Target, a multi-ubiquitin domain-containing protein from Hyphomicrobiales: MTNDDKKDGHDKTITIVVNGTPHSVPKNDELTYAEVVTYFDPTYPQHPQTVYSVTYTRGDKPKEGTLSPGGSVKAKDGMDFHVIPTSES

Starting binder, a 126-residue nanobody: EVQLVESGGGVVQPGGSLRLSCAASGFTVRLSVMLWYRQAAGIERELIASIIFHDAKYYVDSVKGRFTISRDNSENTMYLQMNSLRAEDTGLYYCARLNAYPPGPGDDTLDDYVYWGQGTLVTVSS

Backbone model:
């Protein structure tokens, strides 16, 4: 991909923020619930039964919202995710 | 169909190095959360490393500084470079891919939340 950078934007990355920590992701990528949770807690695959509340601001249509289990959202530069465990045992 | 095929395991002396490969098909490695697990005899599989896109890497403390996870997107392949190997690193090494759309919470097991390879054996002994 890097050798074909004559086109606008297709190799670019953007920054999202997950609980205050910045991460680089591909521009126009789709971010799934499982992926965003894994940015917050890299050990998520070891306890996948934990349910998280995932909310965001600075998104793109809508600018603010939630990301439900099994769902995804289009990445936008400066998107600010807040991930909170909501179902624990 | 999602498939993961590990290779590169073998027998090596303490202090040696090995590079494991995970050839993937049925999905794109670059767009996935990719993981390495290991399993010593009589022990549950342990997550040792993961990679999300270019910069998000995780390592368990016991391998940090010795192991490096990486990927080659043009070959749809993930790697684990293992340096300064120790006897306690002996085990069956599995690559895995996070199931981006797992079943809901319940009585499901880890097997429902990741896709596994078949494993490649690493033996560190004198």
């Amino acid at each position: 991909m890097t050798n074909d950078d004559k086109k606008d934007g297709h190799d670019k990355t953007i920054t999202i923020v997950v609980n205050g920590t910045p991460h680089s992701v591909p521009k126009n990528d789709e971010l799934t619930y499982a992926e965003v949770v894994t940015y917050f807690d890299p050990t998520y695959p070891q306890h996948p039964q934990t349910v998280y509340s995932v909310t965001y601001t600075r998104g793109d249509k809508p600018k603010e919202g939630t990301l439900s289990p099994g769902g995804s959202v289009k990445a936008k530069d400066g998107m600010d995710f807040h991930v909170i465990p909501t179902s624990e045992s | 169909e999602v498939q993961l095929v590990e290779s590169g395991g073998g027998v090596v002396q303490p202090g040696g190095s090995l590079r494991l490969s995970c050839a993937a098909s049925g999905f794109t490695v670059r767009l996935s959360v990719m993981l390495w697990y290991r399993q010593a005899a009589g022990i549950e599989r342990e997550l040792i490393a993961s990679i999300i896109f270019h910069d998000a890497k995780y390592y368990v403390d016991s391998v940090k500084g010795r192991f490096t996870i990486s990927r080659d997107n043009s070959e749809n392949t993930m790697y684990l470079q293992m340096n300064s190997l120790r006897a306690e690193d002996t085990g069956l090494y599995y690559c895995a891919r996070l199931n981006a759309y797992p079943p809901g919470p319940g009585d499901d097991t880890l097997d429902d939340y990741v896709y596994w390879g078949q494993g490649t054996l690493v033996t560190v002994s004198s």

The site centres on the target's helical residues A34, T38, Y39, P45 and Q46, with nearby strands and loops. All three of the binder's CDR loops reach it, as do framework residues Y37 and L47. Numbering runs sequentially along each chain and follows no antibody scheme. All structures and outcomes here are computed predictions, unverified by measurement.

## Trial 1

If I introduce A100H in CDR3, what happens to binding?

Result: Predicted binding stays put. Alanine grazes target T32 and A34, and the larger histidine only grazes D29, T32 and E35. The start remains the running best.

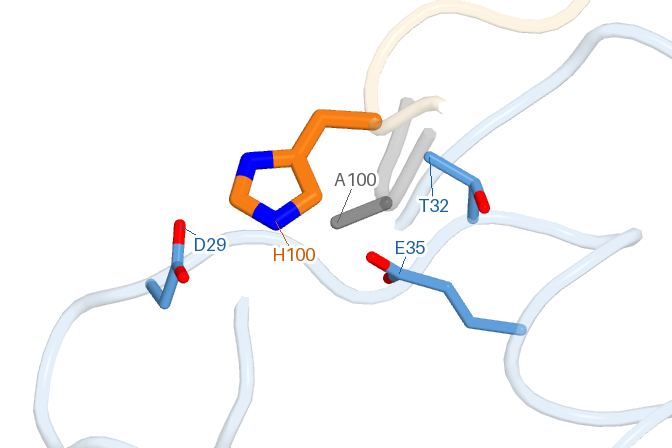
A100H overlaid near target D29, T32 and E35, with the old side chain gray, the new one orange and target residues blue. Throughout, dashed lines are the polar contacts of just the one model drawn; the text follows the consensus of the predictions, so the two can differ.

## Trial 2

Suppose CDR3 takes D107S. What happens to binding?

Result: Little change is predicted, and the swap is dropped. Aspartate has no steady partner and serine merely brushes target Q49, so the charge seems unimportant.

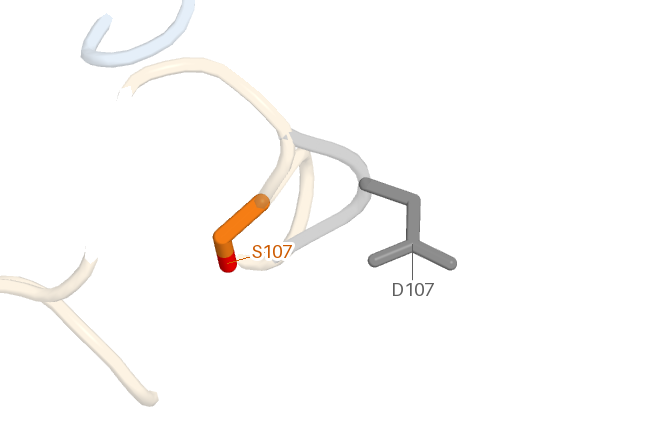
D107S overlaid, with no target residue close enough to draw.

## Trial 3

What happens when the binder carries both P105A and V114I in CDR3?

Result: Predicted binding improves, and both swaps join the running best. Alanine gives up proline's contact with target V51, while position 114 still just grazes target P45. Elsewhere, binder Y37 gains a hydrogen bond to the P45 backbone, and binder L110 settles against target P48. Neither swap can be credited alone.

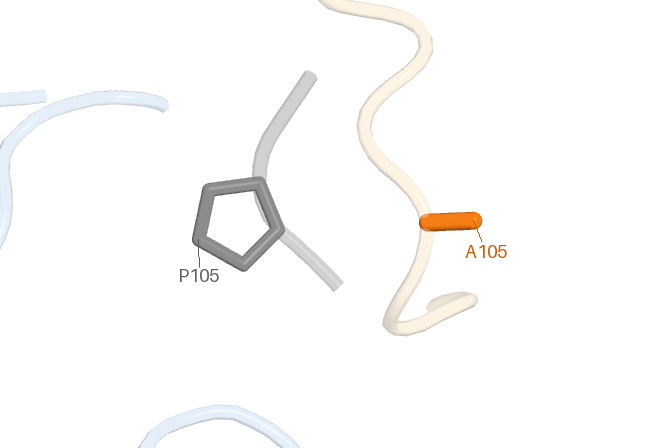
P105A overlaid, with no target residue close enough to draw.

## Trial 4

With H54V in CDR2, does the binder hold on more firmly?

Result: Yes, in the prediction, and the swap is kept. Histidine rests only on target S24, whereas valine meets T13, S24, V25 and P26. Binder A56 also gains target Y39. A compact, branched side chain appears to fit these strands better.

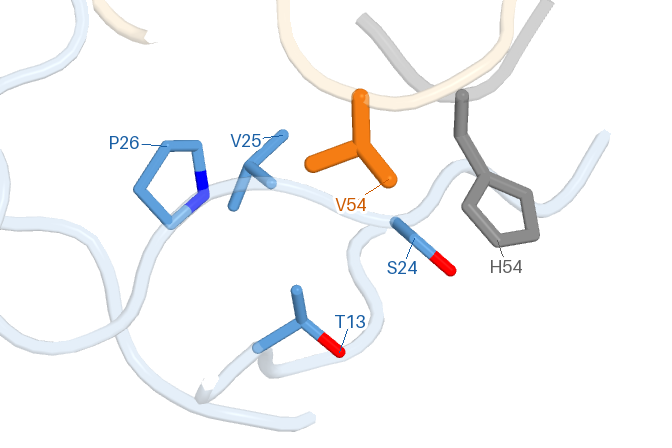
H54V beside target T13, S24, V25 and P26.

## Trial 5

If I make Y58I in CDR2, what happens to binding?

Result: Predicted binding falls sharply, so Y58 stays. Tyrosine spans target P42 and T43, but isoleucine reaches only P42. Binder L47 and A56 lose target T43 and Y39 respectively, despite gains elsewhere. The broad ring probably covers this loop better.

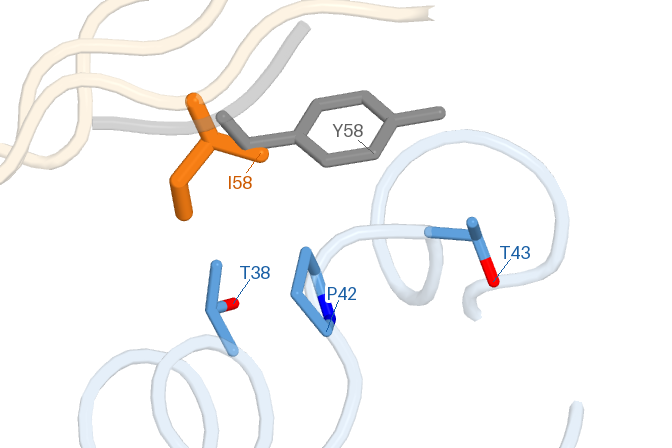
Y58I beside target T38, P42 and T43.

## Trial 6

Suppose D108L goes into CDR3. How does binding respond?

Result: Modelled binding hardly changes, and D108 stays. A light touch on target Q49 becomes one on P48. New contacts elsewhere, including with target E35, may offset losses such as binder Y37's hydrogen bond.

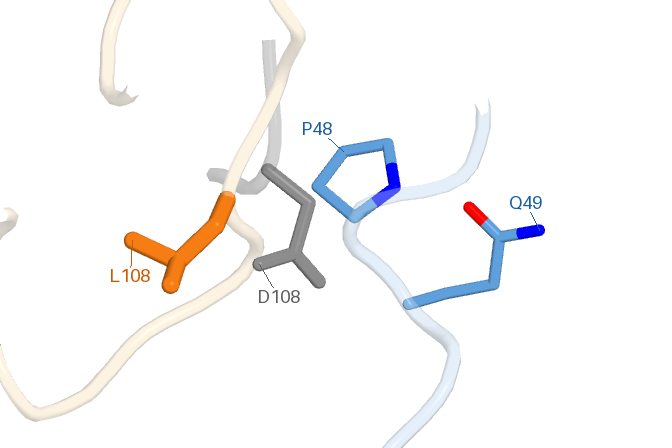
D108L beside target P48 and Q49.

## Trial 7

What happens when CDR2 carries S50W?

Result: Predicted binding deteriorates, and the swap is dropped. Serine has no steady contact, while tryptophan lies against target P45 and Q46 and hydrogen-bonds to the P42 backbone. However, the pose shifts, and binder Y37 and R45 lose their hydrogen bonds to the target. The added bulk seems to displace the framework.

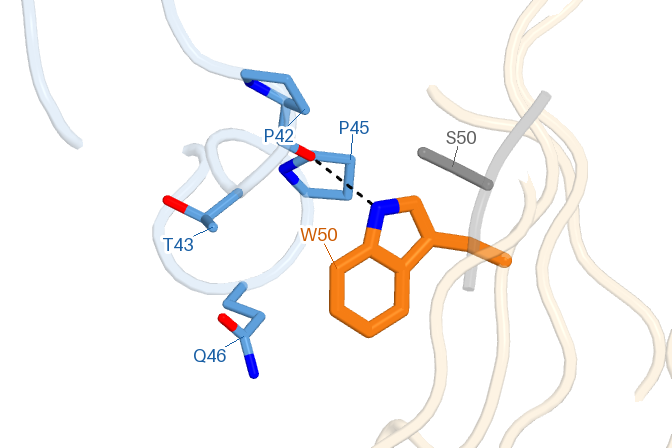
S50W beside target P42, T43, P45 and Q46.

## Trial 8

Given L31H in CDR1 and Y113Q in CDR3, does the binder grip more firmly?

Result: No, the predicted grip is weaker, and neither swap is kept. Histidine retains target P26 and adds a hydrogen bond to D29, glutamine retains target P48, and binder Y101 loses target S72. Polar side chains may suit these prolines less well, but the two effects cannot be separated.

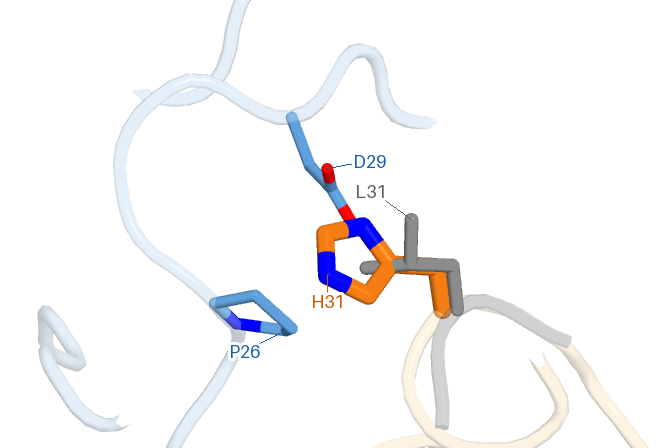
Binder L31H beside target P26 and D29.

## Trial 9

If I introduce Y101Q in CDR3, what happens to binding?

Result: Predicted binding decreases, so Y101 stays. Tyrosine rests against target T32 and S72 and hydrogen-bonds to E30 and S72. Glutamine holds none of these, although binder P102 picks up target G70. The rigid ring probably supplies both surface and reach.

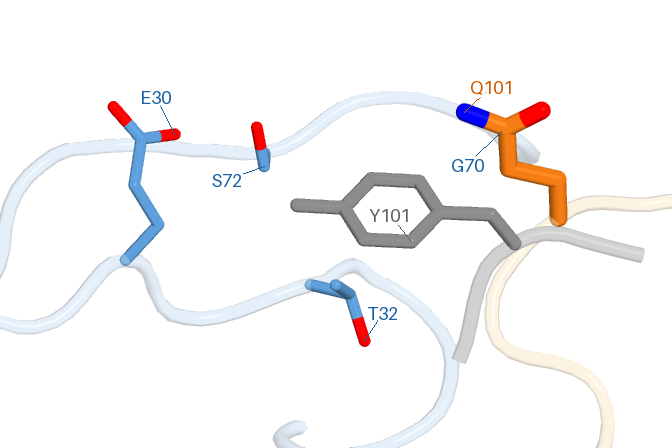
Y101Q with target E30, T32, G70 and S72.

## Trial 10

Suppose CDR2 takes S50V. What becomes of binding?

Result: Little change is expected, and S50 stays. Valine skims target T38 and P42, where serine has no steady contact. There appears to be room for a small side chain, though not for tryptophan.

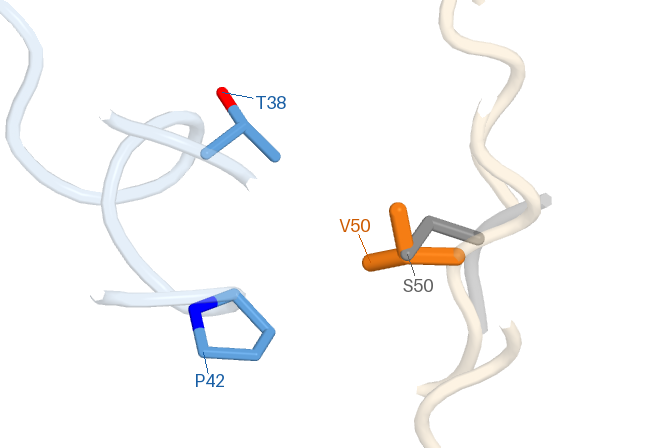
S50V beside target T38 and P42.

## Trial 11

What happens when the binder carries F53L in CDR2?

Result: Predicted binding improves, giving a new running best. Leucine keeps target P26, E35 and Y39 but releases target V25 and L31, while binder L98 gains target Y44. The smaller hydrophobic side chain may let the rest of the interface seat better.

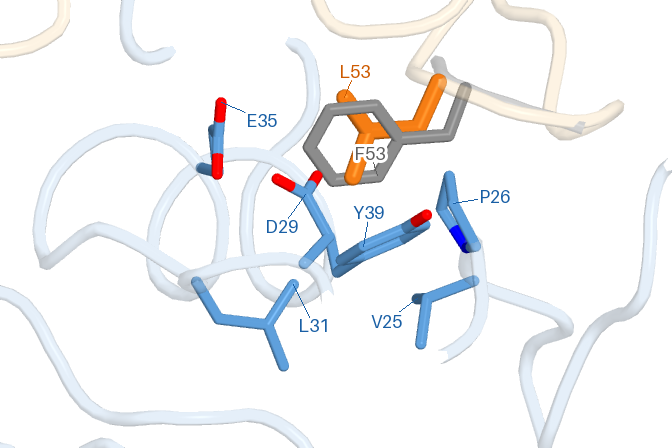
F53L with target V25, P26, D29, L31, E35 and Y39.

## Trial 12

With V54Y in CDR2, is the target held more firmly?

Result: No, far less firmly in the prediction, so V54 stays. Tyrosine keeps target T13 and S24 but loses V25 and P26. Binder R30 and Y101 also lose packing against target D11 and S72 respectively. As with histidine, a ring seems to fit poorly here.

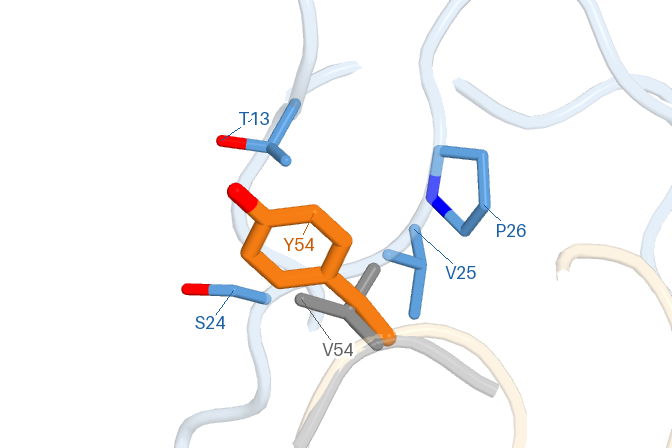
V54Y beside target T13, S24, V25 and P26.

## Trial 13

If I make N99L in CDR3, what happens to binding?

Result: Predicted binding drops steeply, and the swap is discarded. Asparagine only grazes target A34, yet the leucine variant cannot be placed reliably on the target. The contacts do not explain this.

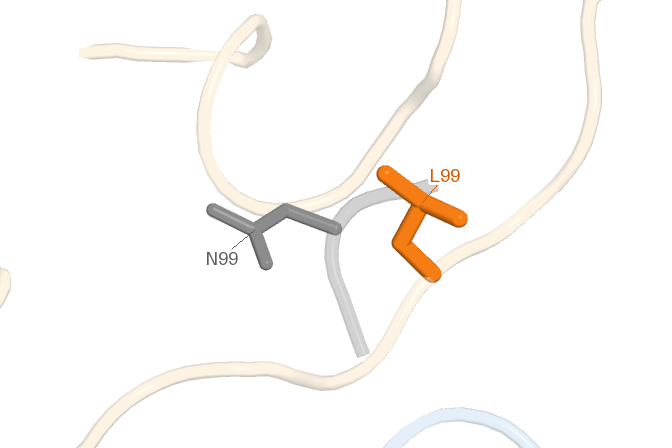
N99L, with no target residue close enough to draw.

## Trial 14

Suppose the swap is N99F instead. How does binding respond?

Result: Modelled binding is about the same, and N99 stays. Phenylalanine brushes target A34 just as asparagine does, so neither bulk nor lost polarity alone accounts for the leucine outcome.

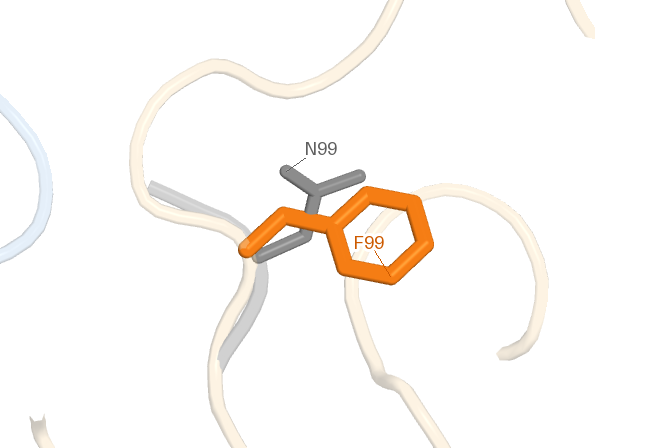
N99F, with no target residue close enough to draw.

## Trial 15

What happens when CDR2 carries I52G?

Result: Predicted binding deteriorates greatly, so I52 stays. Isoleucine sits against target T38 and Y39, while the glycine variant has no dependable bound arrangement. Glycine probably strips hydrophobic cover from this helix and may loosen the binder's loop.

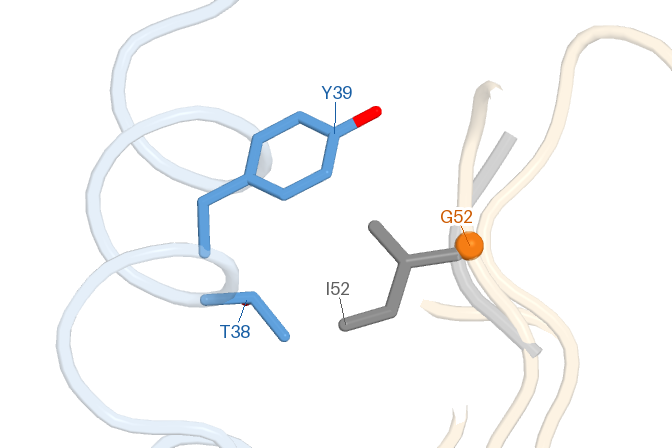
I52G laid onto the earlier pose, beside target T38 and Y39.

## Trial 16

Given Y113F in CDR3, does the binder hold on more firmly?

Result: No, the predicted hold is about as firm as before, and Y113 stays. Both rings lie against target P48 and Q49, suggesting that the hydroxyl adds little.

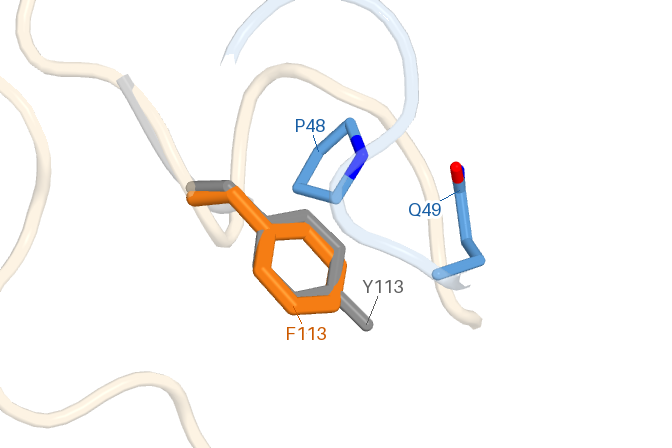
Y113F beside target P48 and Q49.

## Trial 17

If I introduce V33I in CDR1, what happens to binding?

Result: Predicted binding decreases, so V33 stays. Isoleucine keeps target E35 and adds T38, but binder A56 and D108 lose packing against target Y39 and Q49 respectively. The extra carbon may push other parts of the interface apart.

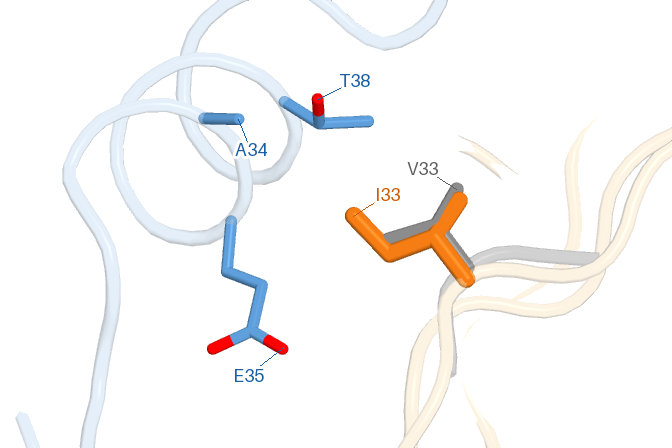
V33I beside target A34, E35 and T38.

## What does this target want from a binder?

The best design overall comes from trial 11. It carries F53L, H54V, P105A and V114I, and is predicted to bind far better than the start, with a confidently modelled interface.

Its sequence: EVQLVESGGGVVQPGGSLRLSCAASGFTVRLSVMLWYRQAAGIERELIASIILVDAKYYVDSVKGRFTISRDNSENTMYLQMNSLRAEDTGLYYCARLNAYPPGAGDDTLDDYIYWGQGTLVTVSS

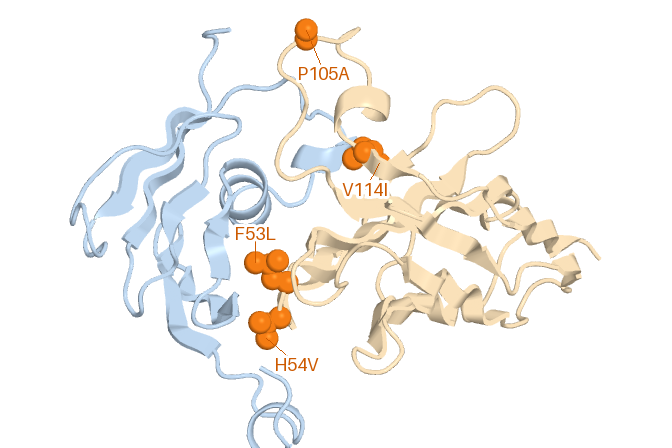
The final complex, with the target pale blue, the binder pale orange and side chains that differ from the start as orange spheres.

The predictions favor aliphatic side chains in CDR2: I52 on target T38 and Y39, L53 on target P26, E35 and Y39, and compact V54 on the strands around target S24. They favor aromatic rings further out: Y58 across target P42 and T43, Y101 on target T32 and S72, and tyrosine or phenylalanine at 113 against target P48 and Q49. The binder's framework supplies hydrogen bonds from Y37, R45 and L47 to target P45 and Q46, while binder L35 and L98 cover P45.

The predictions argue against rings at binder position 54, tryptophan at 50, isoleucine at 33, glycine at 52, removing the rings at 58 or 101 and, for unclear reasons, leucine at 99. They favor judging a swap by the whole interface, since a side chain that gains contacts can cost its neighbors theirs.